Interviewer: How does a binder get hold of a site where positive and negative charges sit beside exposed greasy side chains? The target is an XRE family transcriptional regulator from Pedobacter, possibly just one domain of it, and the binder is a nanobody.

Target sequence: MKYKEMKLTFGQKFVLLRQIADRTEAETALLLKKRLDSYLKHEADFLYPTEALLRRTASLYGLSYQELLEFGEFD

Starting design: DVQLQESGGGSVQAGGSLTLSCTASGLVSGIDLMGWYRQAPGKERELIATINSGGIPKYKDSVQGRFIITRDNTGDNTKSTVTLQMNRLKPEDTAVYYCNTDNQERDESTWGQGTRVTVSS

Here is the predicted structure of the unmutated complex.
């Protein structure tokens, strides 16, 4: 039984959600009210997101916070 | 505000080593990440190595195993220093290297002035 073994890193979640929405990195950073250079660090897994960023990201993509955390985790 | 002072760099032959240093001062307690970007002539600036506040490094694949980033966590809370040990340098490592900091809470990023590294064949 898998216990919180994540199939996707947060960076991978950021990339996939952005690609599904058909947006550029710059457009996404703007919508998240983040500097582009910092946002790119998140997509590349160089910078771990804060809870506040995760909640704003969930809102951007029409997900609850829990749905974002589970995105790509269990099918 | 954060101020960055970079040092190191210069010219070496392929196979050589160099060490870059970056010292952040000012509002350093909020820095989540420090690291280096590099920009070769005619190319986009690229992130190559970072180290977080917990001392955990990450590397771009092209430098993994050759470059080592370390962070000095001394008791001096007014400064934070990172070093980049660059080993087995190749001509394609020729670039201007920029130290960078990130503070997520303030959504602030600070850039160094750039340090030139030239690797001749």
């Amino acid at each position: 039984m898998k216990y919180k073994e994540m199939k996707l890193t947060f960076g991978q979640k950021f990339v996939l959600l952005r690609q599904i929405a058909d947006r550029t990195e710059a457009e996404t950073a703007l919508l998240l009210k983040k500097r582009l250079d910092s946002y790119l660090k998140h997509e590349a897994d160089f910078l771990y997101p804060t809870e506040a960023l995760l909640r704003r990201t969930a809102s951007l993509y029409g997900l609850s916070y829990q749905e974002l955390l589970e995105f790509g985790e269990f099918d | 505000d954060v101020q960055l002072q970079e040092s190191g760099g210069g010219s070496v032959q392929a196979g050589g080593s160099l060490t870059l240093s970056c010292t952040a001062s000012g509002l350093v307690s909020g820095i989540d990440l420090m690291g280096w970007y590099r920009q070769a002539p005619g190319k986009e600036r690229e992130l190559i190595a970072t180290i977080n506040s917990g001392g955990i490094p990450k590397y771009k694949d092209s430098v993994q195993g050759r470059f080592i980033i370390t962070r000095d966590n001394t008791g001096d809370n007014t400064k934070s220093t990172v070093t980049l040990q660059m080993n087995r340098l190749k001509p394609e490592d020729t670039a201007v290297y920029y130290c960078n900091t990130d503070n997520q809470e303030r959504d602030e990023s600070t850039w160094g002035q750039g340090t030139r590294v030239t690797v001749s064949s």

Designer: It has to satisfy polar groups while covering the hydrophobic ones. The target offers D37, S38, K41 and H42 on a helix, flanked by loops carrying K33 to R35 and D45 to T50. Numbering runs sequentially along each chain, with no antibody scheme. Every structure and binding effect here is computed, not measured, and may be mistaken.

Interviewer: The first trial is K58H+Q104S. In CDR2, K58 lies against target D45 and F46. In CDR3, Q104 hydrogen-bonds to target H42 and the Y48 backbone, and touches target L47 and T50. Would this variant outcompete the starting design?

Designer: No, it is predicted to lose badly, with no dependable pose. Serine is probably too short for glutamine's hydrogen bonds, but either mutation could be responsible.

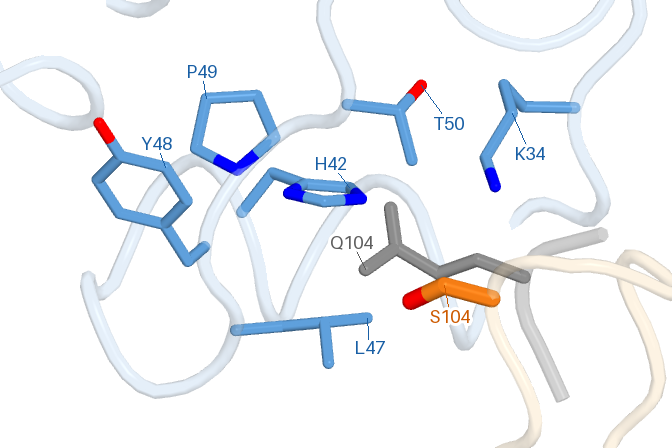
Q104S near target H42, L47, Y48 and T50, with the old side chain gray, the new one orange and target residues blue. Only one of the repeated predictions is pictured each time, with dashes for its possible hydrogen bonds; a bond that most other predictions lack is treated as absent in the text.

Interviewer: Take K58H+Y59E, where neighboring Y59 only grazes target F46. Would that hurt the binder's grip?

Designer: Yes, predicted binding weakens. H58 keeps target F46 but loses D45, and E59 makes no lasting contact. Trading lysine for histidine and adding an acid may suit this acidic neighborhood poorly.

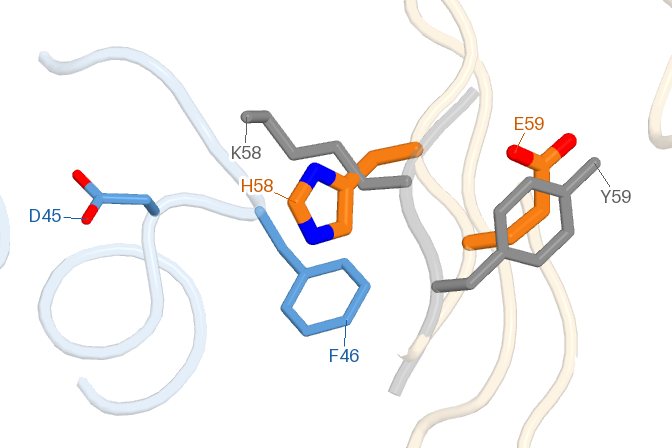
K58H+Y59E with target D45 and F46.

Interviewer: In CDR3, D102 forms a salt bridge with target K41 and a hydrogen bond with S38, close to the like charge of D37. S109 touches target R35 and hydrogen-bonds to D37. Would D102W+S109W raise or lower binding?

Designer: Lower it sharply, the prediction says, and no reliable pose emerges. The salt bridge becomes impossible, and the bulky rings may crowd the helix.

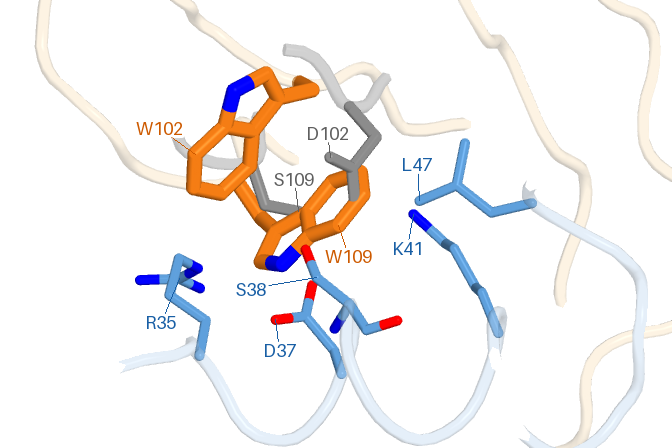
D102W+S109W laid onto the earlier design's pose, with target R35, D37, S38 and K41.

Interviewer: Would L33V+D102E outcompete the starting design? L33, in CDR1, rests on target K41 and L47, and D102 holds that salt bridge.

Designer: Yes, it is predicted to, and it becomes the working design. V33 keeps leucine's partners. E102 retains aspartate's polar contacts and adds packing against target S38, K41 and L47, although binder S109 slips off target R35. A longer acid beside a smaller hydrophobe may fit more snugly.

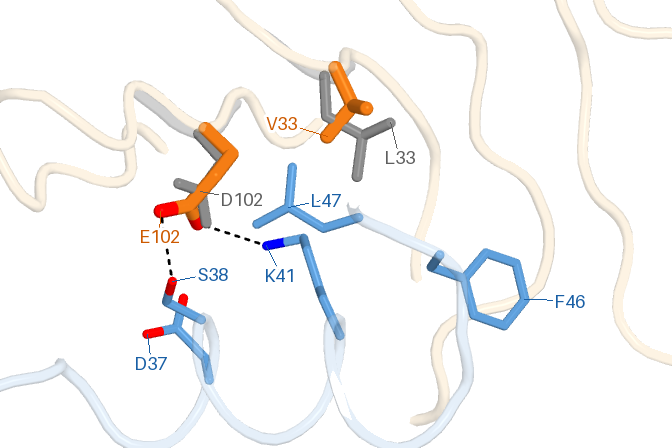
L33V+D102E with target D37, S38, K41 and L47.

Interviewer: E102D+Q104N shortens both the acid at target K41 and the amide at target H42 and Y48. Would it hurt the grip?

Designer: Yes, severely in the prediction, which finds no convincing pose. The functional groups are unchanged, so reach probably matters at one or both positions.

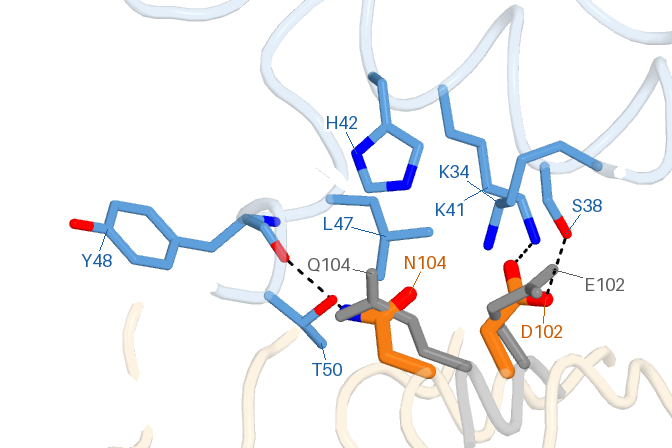
E102D+Q104N with target S38, K41, H42 and Y48.

Interviewer: G30, in CDR1, has no stable target contact, while Q104 spans target H42 to T50. Would G30N+Q104S raise or lower binding?

Designer: It is expected to lower it greatly, leaving the pose uncertain. Q104S recurring in a large loss points toward that mutation, though replacing glycine could also strain CDR1.

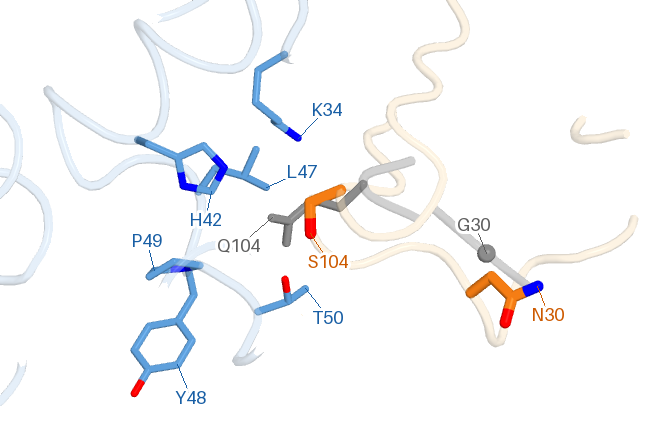
G30N+Q104S, shown at position 104 with target H42, L47, Y48 and T50.

Interviewer: Consider Y59F+D107N. Y59 skims target F46. In CDR3, D107 lies along target K34 and R35, with a salt bridge to K34 and a hydrogen bond to the R35 backbone. Would this outcompete the working design?

Designer: Yes, by prediction, and both mutations carry forward. F59 still just brushes target F46. N107 gives up the salt bridge but hydrogen-bonds to the backbones of target K33 and R35. Binder S109 regains target R35, while E102 loses its packing on K41. An amide can donate hydrogen bonds to backbone carbonyls, which may explain the gain.

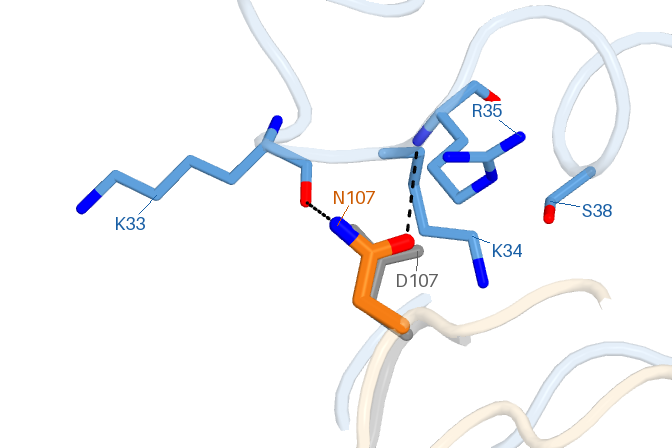
D107N with target K33, K34 and R35.

Interviewer: E108, in CDR3, hardly meets target R35. Would E108Q hurt the grip?

Designer: No, predicted binding holds about steady, so the working design keeps E108. Q108 is just as peripheral, suggesting that this charge matters little. Binder W111 gains contact with target D37, while N107 loses packing against R35.

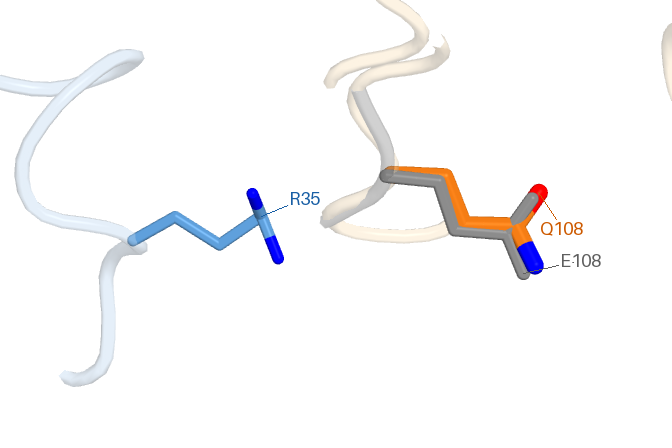
E108Q with target R35.

Interviewer: S109 touches target R35 and hydrogen-bonds to D37. Would S109L raise or lower binding?

Designer: Raise it, according to the prediction, and L109 joins the working design. Leucine loses the hydrogen bond but lies against both residues, and framework W111 also meets target D37. Binder N107 now bonds to target R35 through its own backbone, E102 is no longer close to D37, and framework Y37 loses a hydrogen bond to target K41. Covering the carbon portions of charged side chains seems worth the trade.

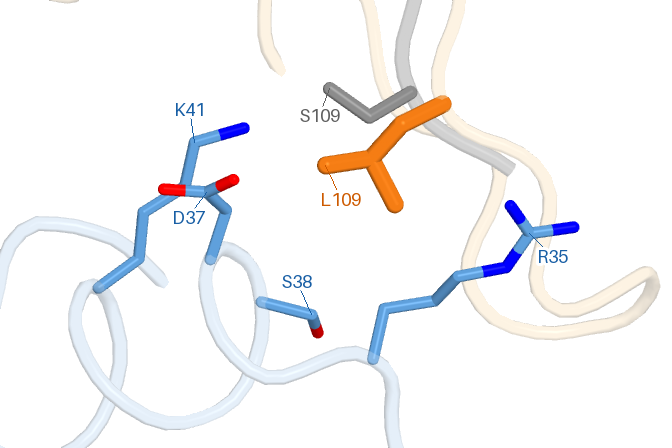
S109L with target R35 and D37.

Interviewer: F59 is at the fringe of target F46, and L109 covers target R35 and D37. Would F59Y+L109V outcompete the working design?

Designer: No, it is predicted to lose. Y59 stays marginal and V109 keeps both partners, but the N107 backbone bond to target R35 and the W111 contact with target D37 disappear. Valine may support the loop less well, though the restored tyrosine could contribute.

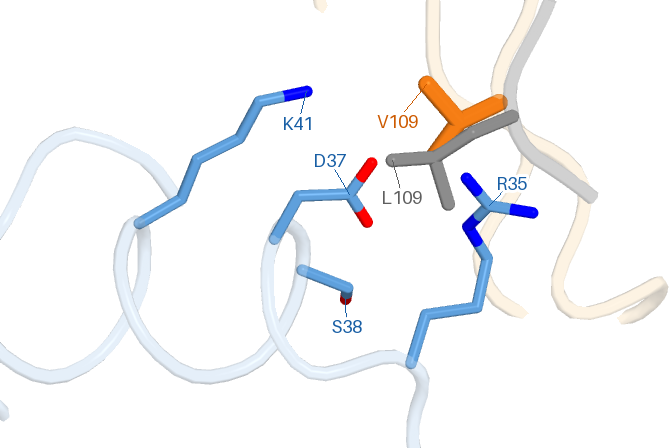
F59Y+L109V, shown at position 109 with target R35 and D37.

Interviewer: N100, in CDR3, hydrogen-bonds to target K41. Would N100T+L109F, which also replaces the leucine over R35 and D37, hurt the grip?

Designer: Yes, the computed loss is large. T100 makes no steady contact. F109 keeps leucine's partners, but the same N107 and W111 contacts vanish, and E102 leaves target L47. Framework L47 newly touches target K41. Losing a partner for that lysine plausibly costs something, and the ring may displace its neighbors.

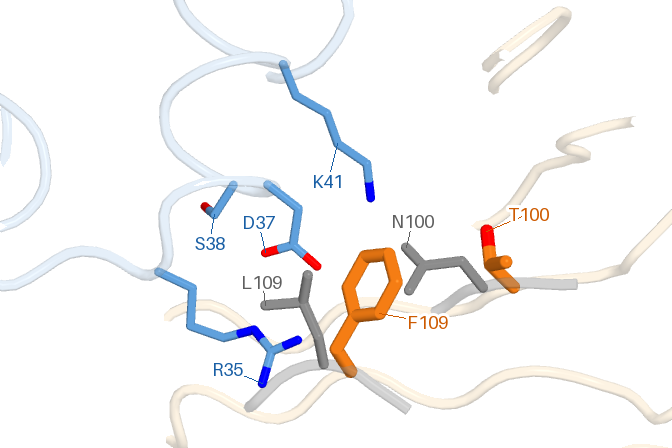
N100T+L109F with target R35, D37 and K41.

Interviewer: Q104Y+L109F puts rings where glutamine bonds to target H42 and Y48 and where leucine covers R35 and D37. Would it raise or lower binding?

Designer: Lower it a great deal, as modelled, with no trustworthy pose. F109 still allows a pose in the previous trial, so I suspect tyrosine fits glutamine's niche poorly.

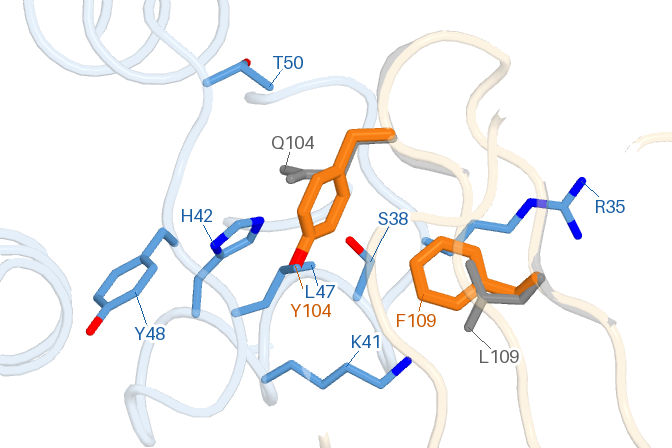
Q104Y+L109F laid onto the earlier design's pose, with target R35, H42, L47 and Y48.

Interviewer: K58 lies across target D45 and F46. Would K58Y outcompete the working design?

Designer: No, it is predicted to fall far behind, without a settled pose. This mutation stands alone, so the position matters. A flexible, positive chain probably suits an acid beside a ring better than tyrosine does, which also fits the histidine results.

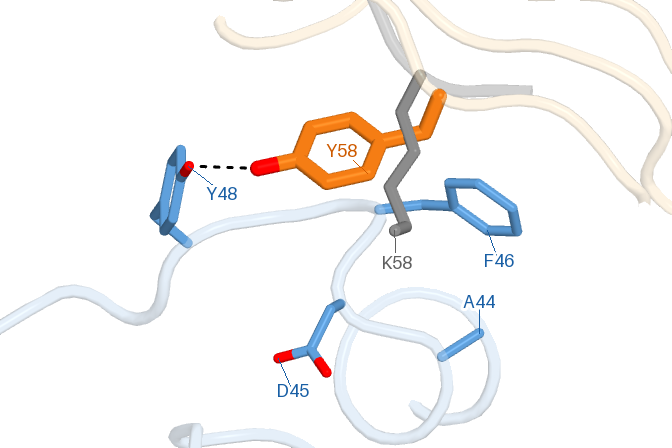
K58Y with target D45 and F46.

Interviewer: D32, in CDR1, lightly brushes target L47, and binder T50, in CDR2, sits against target F46. Would D32F+T50F hurt the grip?

Designer: Yes, predicted binding drops steeply and no clear pose forms. Phenylalanine at 50 may fill the space that target F46 needs, but I cannot separate that from D32F.

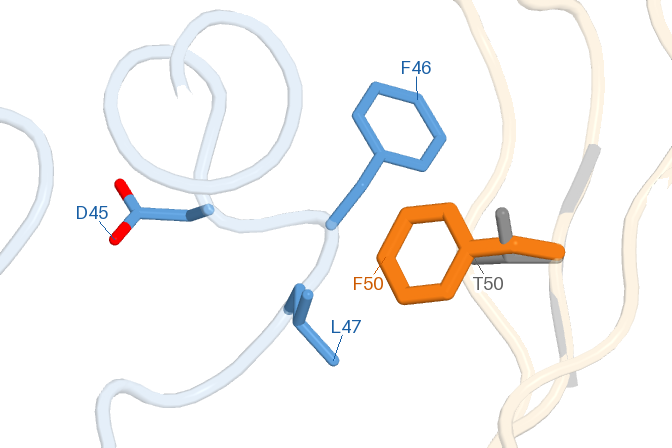
D32F+T50F laid onto the earlier design's pose, shown at binder position 50 with target D45, F46 and L47.

Interviewer: V33 now touches target L47. E102 bridges to target K41, hydrogen-bonds to S38, and rests against S38 and L47. Would V33L+E102D raise or lower binding?

Designer: Lower it, the model suggests, so the working design stays. L33 adds contact with target K41, and N107 gains contacts at target K34 and R35. D102 keeps the polar bonds but loses the packing, which supports the idea that glutamate's extra carbon helps, at least alongside valine.

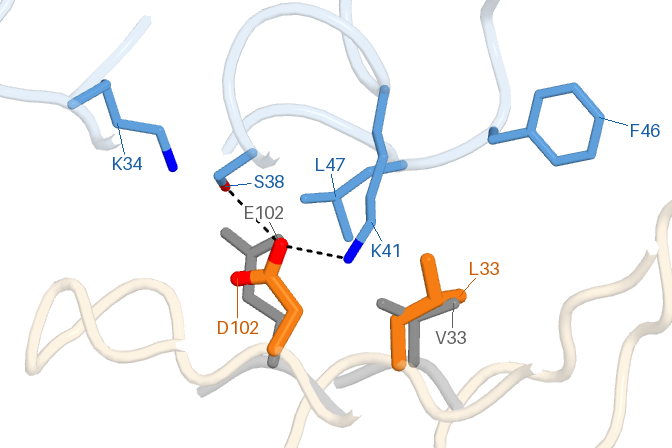
V33L+E102D with target S38, K41 and L47.

Interviewer: N107 hydrogen-bonds to the target K33 backbone and, through its own backbone, to R35. Would N107D outcompete the working design?

Designer: No, it is predicted to lose. D107 restores the salt bridge with target K34 and keeps the R35 bond, but the K33 bond goes and binder L109 leaves target D37. An exposed salt bridge seems worth less here than the amide's hold on the backbone.

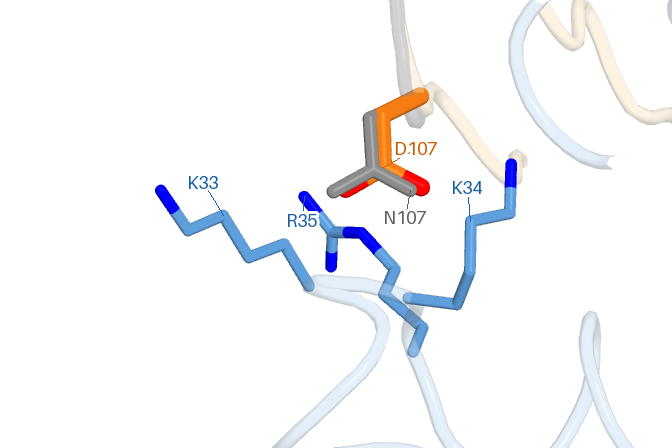
N107D with target K33, K34 and R35.

Interviewer: Which design comes out best overall?

Designer: The one carrying L33V+Y59F+D102E+D107N+S109L. It is predicted to bind far better than the start, though confidence in its interface is only moderate.

Final design: DVQLQESGGGSVQAGGSLTLSCTASGLVSGIDVMGWYRQAPGKERELIATINSGGIPKFKDSVQGRFIITRDNTGDNTKSTVTLQMNRLKPEDTAVYYCNTENQERNELTWGQGTRVTVSS

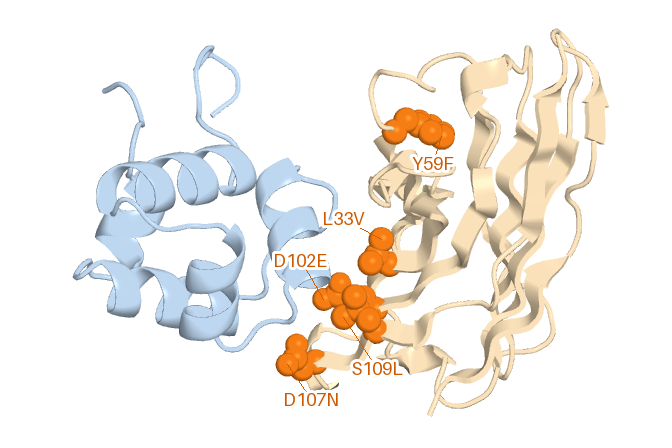
The whole final complex, with the target pale blue, the binder pale orange and side chains that differ from the start as orange spheres.

Interviewer: What does this target want from a binder?

Designer: The predictions favor surrounding target K41 with a long acid at binder 102, an amide at 100 and framework Y37, while V33 touches target L47. They favor glutamine at 104 for target H42 and the Y48 backbone, although that position never changes alone. Target F46 is met by binder L47, a compact T50 and the flexible, positive K58.

On the other side, the predictions favor a neutral amide at 107 for the target's K33 backbone and leucine at 109 across R35 and D37. Framework W111 also touches target D37, and framework R45 forms a salt bridge with it. The charge at 108 seems dispensable.

The predictions argue against tyrosine at 58 and aspartate at 107. On the weaker evidence of paired mutations, they also discourage shortening 102 or 104, and placing aromatic rings at 50, 102, 104 or 109.